# Mutational analysis of an antibody Fv designed against RaiA

The target was the ribosome-associated translation inhibitor RaiA from Sphingobacteriales bacterium UPWRP_1.

Target sequence: MKITIQSVQFTAAQPLLDFVERKVSKLGLYFDRITDAEVYLTLDNKSSHIKDKVAKIKLNLPGEQMIATETNKVFEEAVDAAVESLKKQIERYKDKIRQQ

Starting Fv, numbered sequentially along each chain: VH: QVQLVQSGAEVKKPGASVKVSCKASGYTFTYFRISWVRQAPGQGLEWMGVISSSGNPLYAQKLQGRVTMTTDTSTSTAYMELRSLRSDDTAVYYCARLFMGGMDVWGQGTTVTVSS VL: DIQMTQSPSSLSASVGDRVTITCRASEDIEKDLSWYQQKPGKAPKLLIYAASKLHTGVPSRFSGSGSGTDFTLTISSLQPEDFATYYCQQDEIRFTFGQGTKLEIK

Folding the sequences together gives this model.
């Protein structure tokens, strides 16, 4: 699975990029239809909230997409939450089809 | 019904190769990966590797270089080939479907005996 | 590779007992752990995935817990059909199984 990571208006450190690669690549194990993933790491500069690190993860499938967006105090936590959201979407979908 | 049906038992000599088939039915083959697991007589389970429906494998480090896993989506069949067989490769070989990291459907097993 | 160590290696118990089997990972595996039951001459059966999620059709007396490195399979009231060998398995990058726990009738 190809993974593209974009940090918007900041430079992500290598440990953060490695963390994202590891967490997102695991999703390919759960859903064989995923072709690639796009990860967007952004700062919510207009928020007064202490949680201003945004992770958006888009999984591309043939003819469709699965998307999760999460916000937290640190990017790693936002990424973890987005990955967990996508795992639930995958599980729900595959649970319906594994008995067809 | 969802099931995985494996090819029959094999008897091989050291140095030979074996290729085990695993035919899937009752579900959409291209949505799930197939894992291969073996069990020597009286021993525990040993993971061999996993193959995507598109043919992209990941092998156990111990078996890297001796194992090839492939798929044929037109027949919904996964294959595992183990080369340069040794007596300690004697085992029951299983295929299993992955669901969220667990192996939720298993084949019946294929006994491979390696003896001189 | 991540090593999985099960405890105990074997266990004797009576029908109706509460049974606890543990599994320890050599590295943090979050909740990426499954439990299997295997009877002699049969393929393994999935009991638990994602550390605590009960697989479809598995009796509710089975439960899984834990995260990180320490995991537990519990059978709340042992039944005659539960005498088997139990395995844990981690699903990080390359999978590994624990060595197994044989549960025997006392």
């Amino acid at each position: 699975m190809k993974i593209t990571i974009q940090s918007v208006q900041f430079t992500a450190a290598q440990p953060l990029l490695d963390f994202v690669e590891r967490k997102v690549s695991k999703l390919g194990l759960y859903f064989d239809r995923i072709t690639d993933a796009e990860v967007y790491l952004t700062l919510d500069n207009k928020s007064s909230h202490i949680k201003d690190k945004v992770a958006k993860i888009k999984l591309n499938l043939p003819g469709e997409q699965m998307i999760a967006t999460e916000t937290n105090k640190v990017f790693e936590e936002a990424v973890d939450a987005a990955v967990e959201s996508l795992k639930k979407q995958i599980e729900r979908y595959k649970d319906k089809i594994r008995q067809q | 019904q969802v099931q995985l049906v494996q090819s029959g038992a094999e008897v091989k000599k050291p140095g030979a190769s074996v290729k085990v088939s695993c035919k899937a039915s009752g579900y959409t083959f291209t949505y799930f990966r197939i894992s291969w697991v073996r069990q020597a007589p009286g021993q525990g389970l040993e993971w061999m590797g996993v193959i995507s429906s598109s043919g992209n494998p990941l092998y156990a480090q111990k078996l890297q270089g001796r194992v090839t896993m492939t798929t044929d989506t037109s027949t919904s069949t996964a294959y595992m080939e183990l080369r340069s067989l040794r007596s300690d490769d004697t085992a029951v070989y299983y295929c299993a479907r992955l669901f969220m990291g667990g192996m939720d459907v298993w084949g019946q097993g294929t006994t491979v005996t390696v003896s001189s | 590779d991540i090593q999985m160590t099960q405890s105990p290696s074997s266990l004797s118990a009576s029908v109706g007992d509460r049974v606890t089997i543990t599994c320890r990972a050599s590295e943090d595996i979050e909740k990426d752990l499954s439990w299997y039951q295997q009877k002699p001459g049969k393929a393994p059966k999935l009991l638990i995935y994602a550390a605590s999620k009960l697989h479809t059709g598995v009796p509710s007396r089975f439960s899984g817990s834990g995260s990180g490195t320490d995991f537990t399979l519990t059978i709340s009231s042992l039944q005659p059909e539960d005498f088997a060998t139990y395995y844990c398995q981690q699903d990080e990058i390359r999978f590994t199984f624990g060595q197994g726990t044989k549960l025997e009738i006392k």

All structures and binding effects described here, however plausible, were computed rather than measured.

## Heavy-chain Y27H, R97W, F99Y and M100Y

Heavy-chain F99, in CDR-H3, lay against target K94, D95 and R98, and its neighbour M100 against target Y30, K87, I90 and E91. Heavy-chain R97 grazed target R98, while Y27 in CDR-H1 had no stable contact. With these four mutations, the binder was predicted to rank far below the starting design, which remained the current lead. No reliable pose emerged, and the loss could not be assigned to any one mutation.

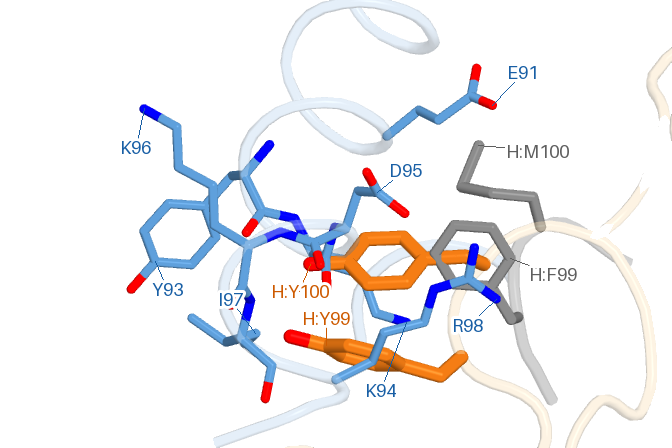
Heavy-chain M100Y and F99Y laid onto the earlier pose, with old side chains in gray, new ones in orange and target residues, including E91, K94, D95 and R98, in blue. These views use one predicted model apiece and draw its polar contacts as dashes; the text counts only contacts that most of the models share.

## Heavy-chain F99L

Leucine replaced the heavy-chain F99 ring that rested on K94, D95 and R98 of a target helix. The mutation was predicted to hurt binding severely. The complex could not be modelled with confidence, but the smaller, branched leucine may have covered the long aliphatic stems of the target's lysine and arginine less well than a flat ring.

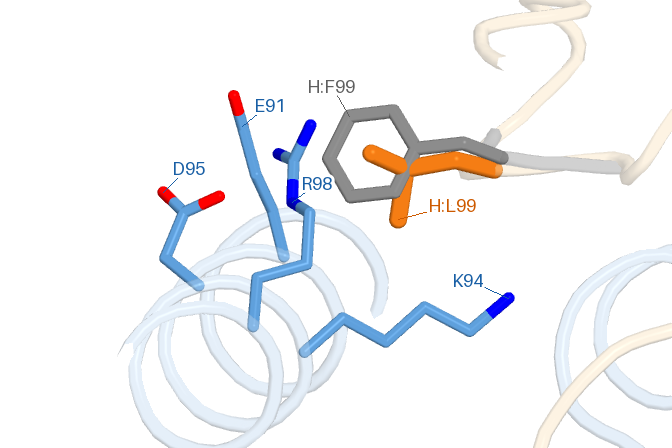
Heavy-chain F99L beside target E91, K94, D95 and R98.

## Heavy-chain F99W

The same phenylalanine, facing target K94, D95 and R98, was enlarged to tryptophan. The F99W variant was predicted to bind worse than the current lead. Tryptophan kept those contacts and also reached target E91, but heavy-chain F32 lost its packing against target R98. An aromatic face therefore seemed to suit the site better than leucine, although the extra bulk probably disturbed neighbouring side chains.

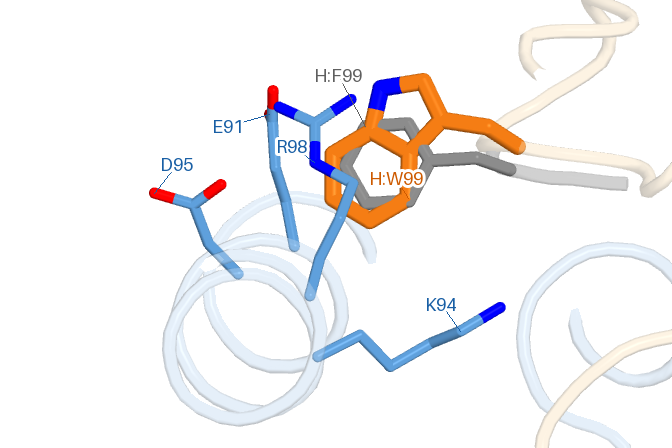
Heavy-chain F99W beside target E91, K94, D95 and R98.

## Heavy-chain Y27H, S52D and S54P

Heavy-chain Y27 had no persistent partner, and the CDR-H2 serines S52 and S54 only brushed target D32. In the predictions, this mutant looked like a large step backward. It yielded no dependable pose. The new aspartate may have repelled target D32, or proline may have distorted the loop, but neither effect was isolated.

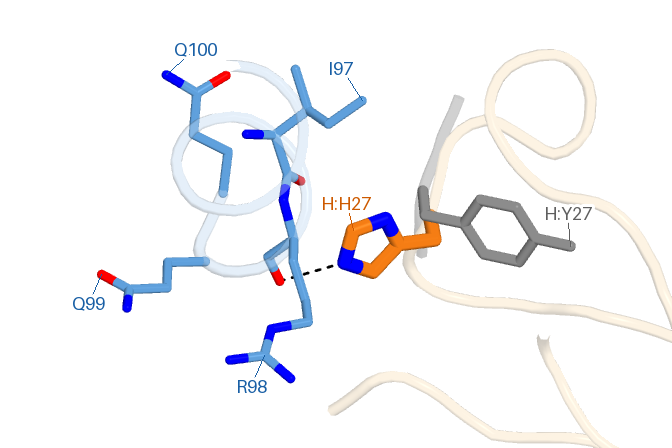
Heavy-chain Y27H with target I97, R98, Q99 and Q100.

## Heavy-chain G101N

Asparagine replaced heavy-chain G101, a CDR-H3 residue in marginal contact with target Y30. In a word, the predicted effect was neutral, and the mutation was not retained. The new side chain packed against target Y30, heavy-chain V2 met target Q99, and light-chain E30 gained a salt bridge to target K26 while losing its proximity to the like-charged target D80. However, heavy-chain R33 lost its hydrogen bond to the target G28 backbone, and heavy-chain L98 lost its packing on target L29. Gains and losses plausibly cancelled.

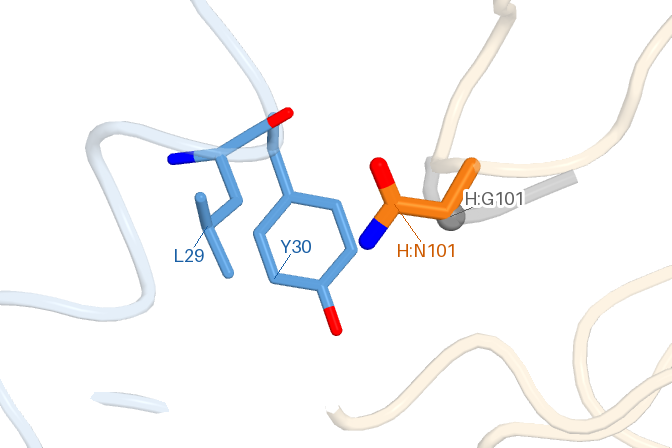
Heavy-chain G101N beside target L29 and Y30.

## Heavy-chain Y31Q

Heavy-chain Y31, in CDR-H1, nestled against target F31, R33, Y93 and I97, and its backbone hydrogen-bonded to target K94. When glutamine was evaluated there, the computed verdict was strongly unfavorable. No credible pose was obtained. The flexible, neutral amide presumably gave up the ring's broad packing without supplying a compensating interaction.

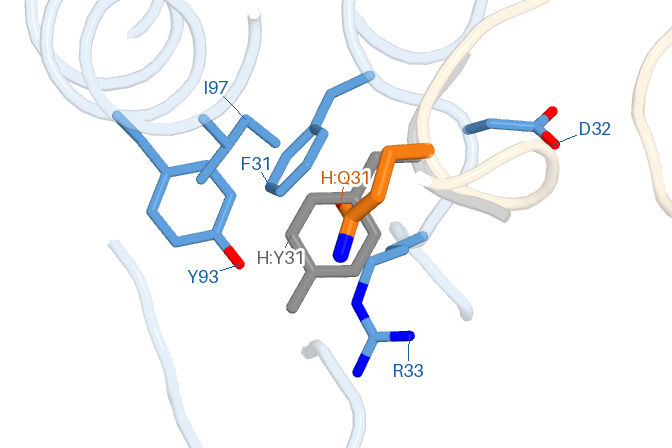
Heavy-chain Y31Q with target F31, D32, R33, Y93 and I97.

## Light-chain Y49I

Light-chain Y49, although a framework residue, both packed against target E91 and hydrogen-bonded to it. With Y49I, the binder was predicted to rank far below the current lead. Its placement on the target was uncertain, but isoleucine lacks tyrosine's reach and hydroxyl group, and probably could not engage the glutamate in the same way.

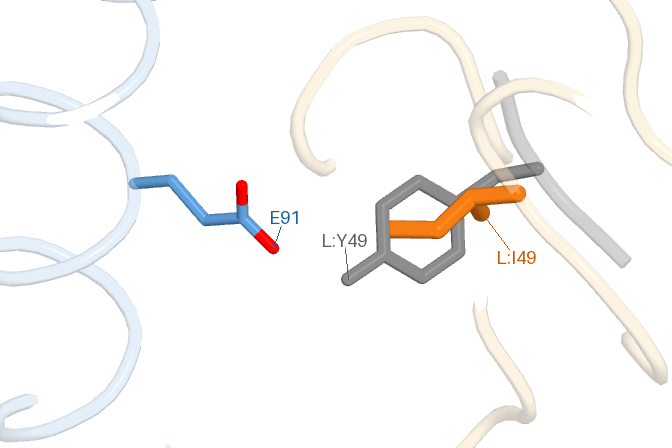
Light-chain Y49I beside target E91.

## Heavy-chain G26S, Y31S and S52F with light-chain E30D

Heavy-chain G26 and S52 lightly touched target Q100 and D32, respectively, whereas heavy-chain Y31 covered the patch around target Y93 and I97. Light-chain E30 formed a salt bridge with target K23 and lay near the acidic target D80. Together, the mutations were expected to hurt binding greatly. Without a trustworthy pose the cause remained open, though a small, neutral serine at heavy-chain position 31 may have shared glutamine's shortcoming.

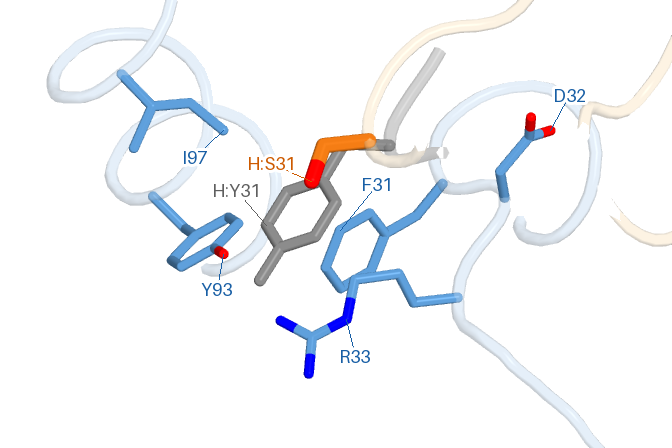
Heavy-chain Y31S with target F31, D32, R33, Y93 and I97.

## Heavy-chain T28P

Proline replaced heavy-chain T28, a CDR-H1 residue with no lasting target contact. The T28P variant was predicted to bind better and became the current lead. Proline packed against target I97, heavy-chain V2 reached target Q99, and light-chain E30 no longer sat close to target D80. The nonpolar ring probably suited the isoleucine surface, and its restricted backbone may also have steadied the loop.

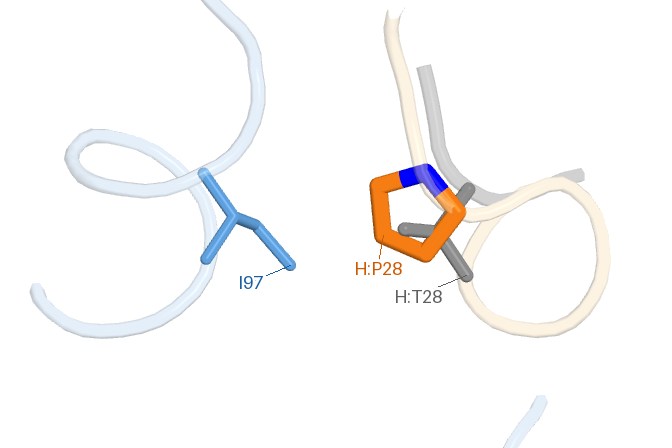
Heavy-chain T28P beside target I97.

## Heavy-chain R33L, M100R and G101Y with light-chain K53Y

Heavy-chain R33 contacted target G28 and L29 and formed a salt bridge with target D32. Heavy-chain M100 lay among target Y30, K87, I90 and E91, heavy-chain G101 skimmed target Y30, and light-chain K53 paired with target E91. As modelled, the mutant appeared to be a major setback. No bound arrangement was well supported. Placing arginine near target K87 and I90, or removing the salt bridge to target E91, could have contributed.

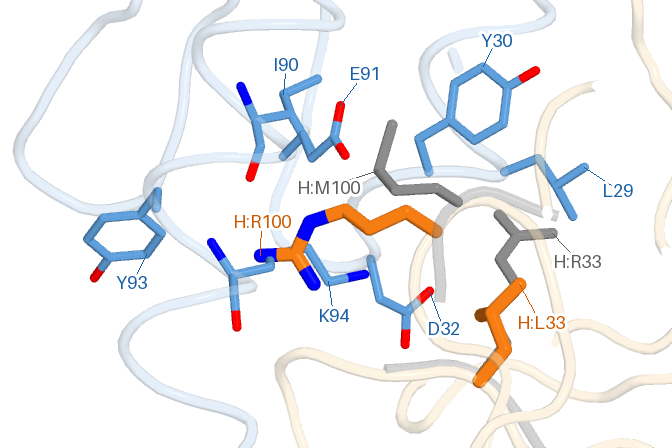
Heavy-chain M100R and R33L laid onto the earlier pose, with target L29, Y30, D32, I90 and E91.

## Heavy-chain Y31E and N56K with light-chain H55D and E92F

In the current lead, heavy-chain Y31 packed against target F31, R33, Y93 and I97, with backbone hydrogen bonds to target D32 and K94. Heavy-chain N56 had no stable partner. Light-chain H55, in CDR-L2, hydrogen-bonded to target R98, and light-chain E92 grazed target K26. Predicted binding was, in a word, better, and all four mutations joined T28P in the current lead.

Heavy-chain E31 formed a salt bridge with target R33 and a hydrogen bond to target Y93, while preserving packing on target Y93 and I97 and the backbone bond to target K94. Light-chain D55 made a salt bridge with target R98. Heavy-chain K56 remained unengaged, light-chain F92 only brushed target R22 and K26, and heavy-chain S53 lost a hydrogen bond to target D32. Pairing acids with the target's arginines was a plausible source of the gain, and would explain why glutamate was accommodated where the similarly shaped glutamine was not. No mutation's contribution was isolated, however.

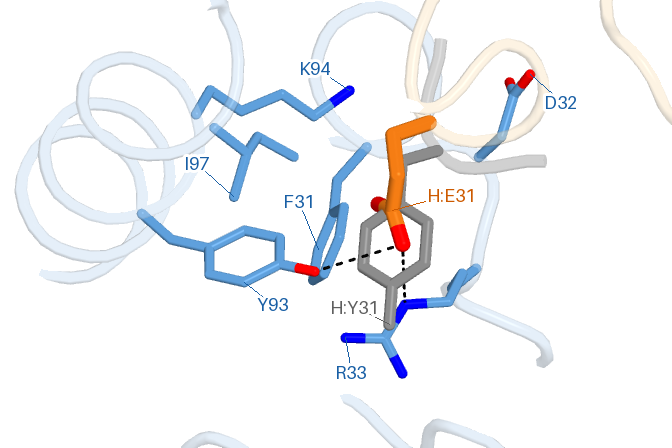
Heavy-chain Y31E with target F31, D32, R33, Y93, K94 and I97.

## Heavy-chain T30N, S52P, F99Y and D104L

Heavy-chain T30 and S52 made only glancing contact with target D32. In CDR-H3, F99 covered target K94, D95 and R98, and heavy-chain D104 formed a salt bridge with that same arginine. The computed assessment of the combination was strongly unfavorable, and no reliable complex was obtained. Leucine could not have kept the salt bridge, and tyrosine's added hydroxyl may have fitted poorly, but the other mutations could also have been responsible.

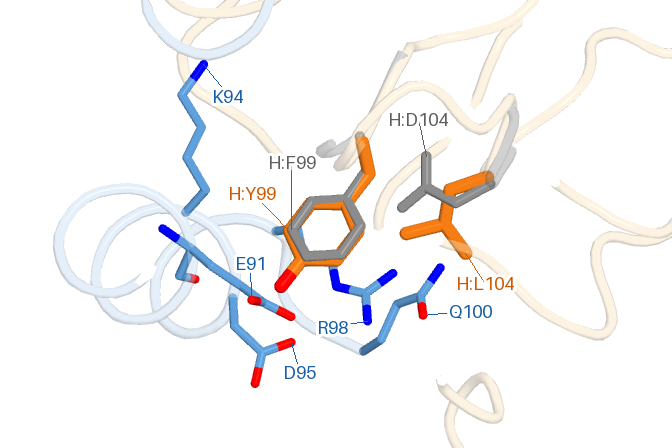
Heavy-chain F99Y and D104L laid onto the earlier pose, with target E91, K94, D95, R98 and Q100.

## Heavy-chain G26D, E31R and R97S with light-chain D55K

Heavy-chain E31 and light-chain D55 were paired with target R33 and R98, respectively. Heavy-chain R97 now lay against target R98 and hydrogen-bonded to its backbone, while heavy-chain G26 had no persistent contact. With these mutations, the binder was expected to rank far below the current lead. Its pose was unresolved, but both charge reversals would have set positive side chains opposite target arginines, making repulsion a likely contributor.

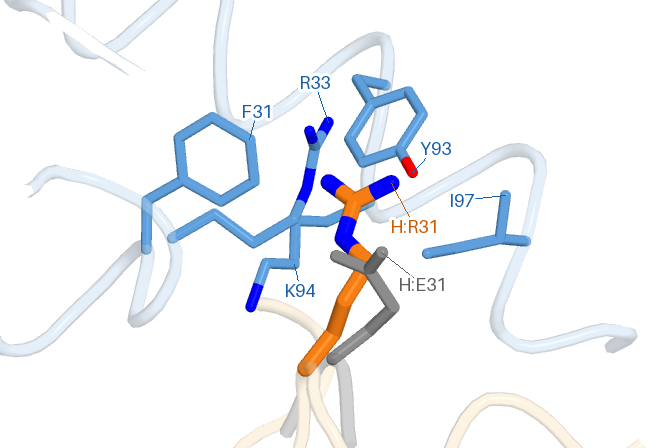
Heavy-chain E31R laid onto the earlier pose, with target F31, R33, Y93, K94 and I97.

## Heavy-chain R33I with light-chain D91H and I93E

Heavy-chain R33 hydrogen-bonded to the target G28 backbone, packed against target L29 and D32, and formed a salt bridge with the latter. In CDR-L3, light-chain D91 held target K26 through a salt bridge and a backbone hydrogen bond, whereas light-chain I93 had no regular partner. The three mutations were predicted to help binding and were carried into the current lead.

Heavy-chain I33 preserved the packing on target L29 and D32. Light-chain H91 settled against target L29 and Y30 and hydrogen-bonded to the tyrosine. Light-chain E93 scarcely reached target K26, but the backbone of light-chain F92 gained a hydrogen bond to it. Because the variant improved despite giving up salt bridges, the surface around target L29 and Y30 may favor close packing over partly buried charges, which are costly to strip of water. The credit belonged to the set as a whole.

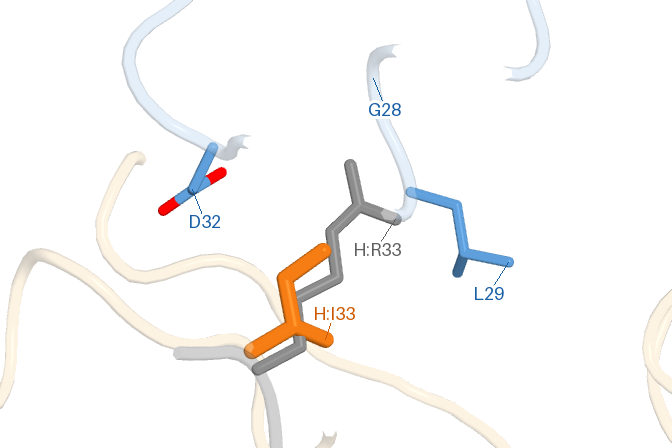
Heavy-chain R33I beside target G28, L29 and D32.

## Heavy-chain E31T, I33N and R97E with light-chain D32F

Heavy-chain E31 engaged target R33, Y93, K94 and I97, heavy-chain I33 rested on target L29 and D32, and heavy-chain R97 met target R98. Light-chain D32 formed a salt bridge with target K26. This variant was predicted to bind far worse, and it could not be placed with confidence. Removing the acids opposite target R33 and K26, and introducing a polar amide beside target L29, were plausible but inseparable causes.

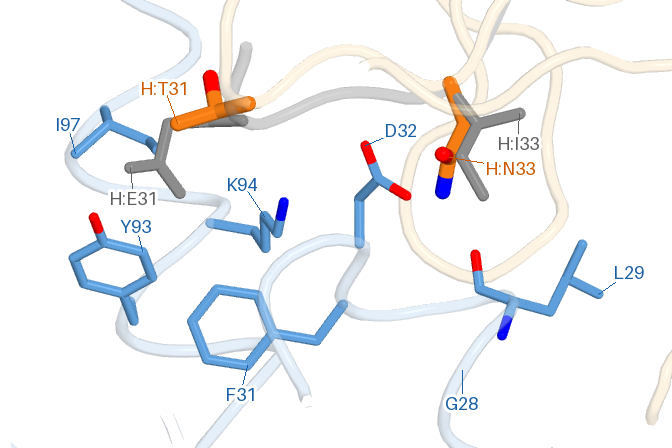
Heavy-chain E31T and I33N laid onto the earlier pose, with target L29, F31, D32, Y93 and I97.

## Heavy-chain R97W

Tryptophan replaced heavy-chain R97, which packed against target R98 despite their like charges and hydrogen-bonded to its backbone. The mutant looked like a step backward in predicted binding and was not kept. Tryptophan found no stable target contact. Heavy-chain P28 lost its packing on target I97, and heavy-chain E31 lost its salt bridge to target R33 and its hydrogen bond to target Y93. New contacts from heavy-chain Y27, E31 and S54 to target I97, F31 and D32, respectively, apparently did not compensate. The bulky ring may have shifted the neighbouring CDR-H1 loop.

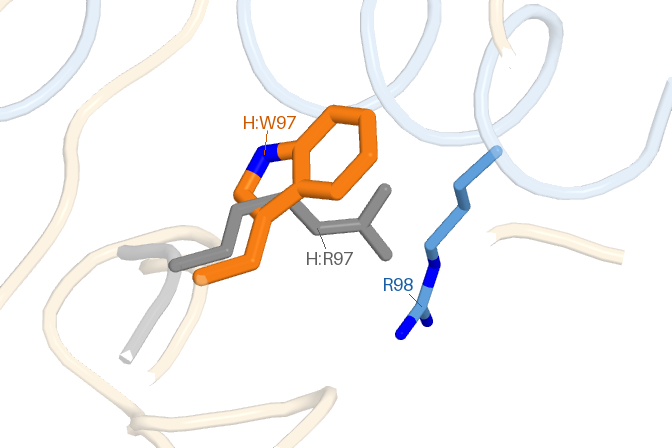
Heavy-chain R97W with target R98.

## The design carrying heavy-chain T28P, Y31E, R33I and N56K and light-chain H55D, D91H, E92F and I93E

The best design overall combined these eight mutations. It was predicted to bind far better than the starting Fv, and its interface was modelled with confidence.

Final sequence: VH: QVQLVQSGAEVKKPGASVKVSCKASGYPFTEFIISWVRQAPGQGLEWMGVISSSGKPLYAQKLQGRVTMTTDTSTSTAYMELRSLRSDDTAVYYCARLFMGGMDVWGQGTTVTVSS VL: DIQMTQSPSSLSASVGDRVTITCRASEDIEKDLSWYQQKPGKAPKLLIYAASKLDTGVPSRFSGSGSGTDFTLTISSLQPEDFATYYCQQHFERFTFGQGTKLEIK

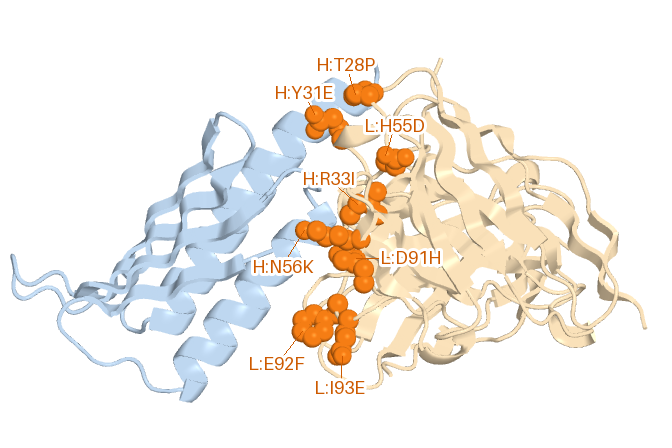
The whole final complex, with the target in pale blue, the binder in pale orange and side chains that differ from the start as orange spheres.

Along the target helix bearing E91 to R98, the predictions favored nonpolar packing bordered by complementary charges. Heavy-chain P28, F32, F99 and M100 supplied the packing, with phenylalanine preferred to both leucine and tryptophan at position 99. Target R98 was met by the acidic heavy-chain D104 and light-chain D55, and its backbone by heavy-chain R97. Target E91 was held by light-chain Y49 and K53.

Across target K23 to R33, the favored design placed acids opposite the basic residues: light-chain E30 and D32 faced target K23 and K26, and heavy-chain E31 faced target R33. Between them, target L29 and Y30 appeared to suit nonpolar or aromatic partners, namely heavy-chain I33 and light-chain H91 and F95, while the small heavy-chain S52 and S53 hydrogen-bonded to target D32.

Single mutations argued against glutamine at heavy-chain 31, tryptophan at heavy-chain 97, leucine or tryptophan at heavy-chain 99, and isoleucine at light-chain 49. More tentatively, since the evidence came from combined mutations, the predictions favored keeping the acids that faced target R33 and R98 and avoiding positive charges in their place.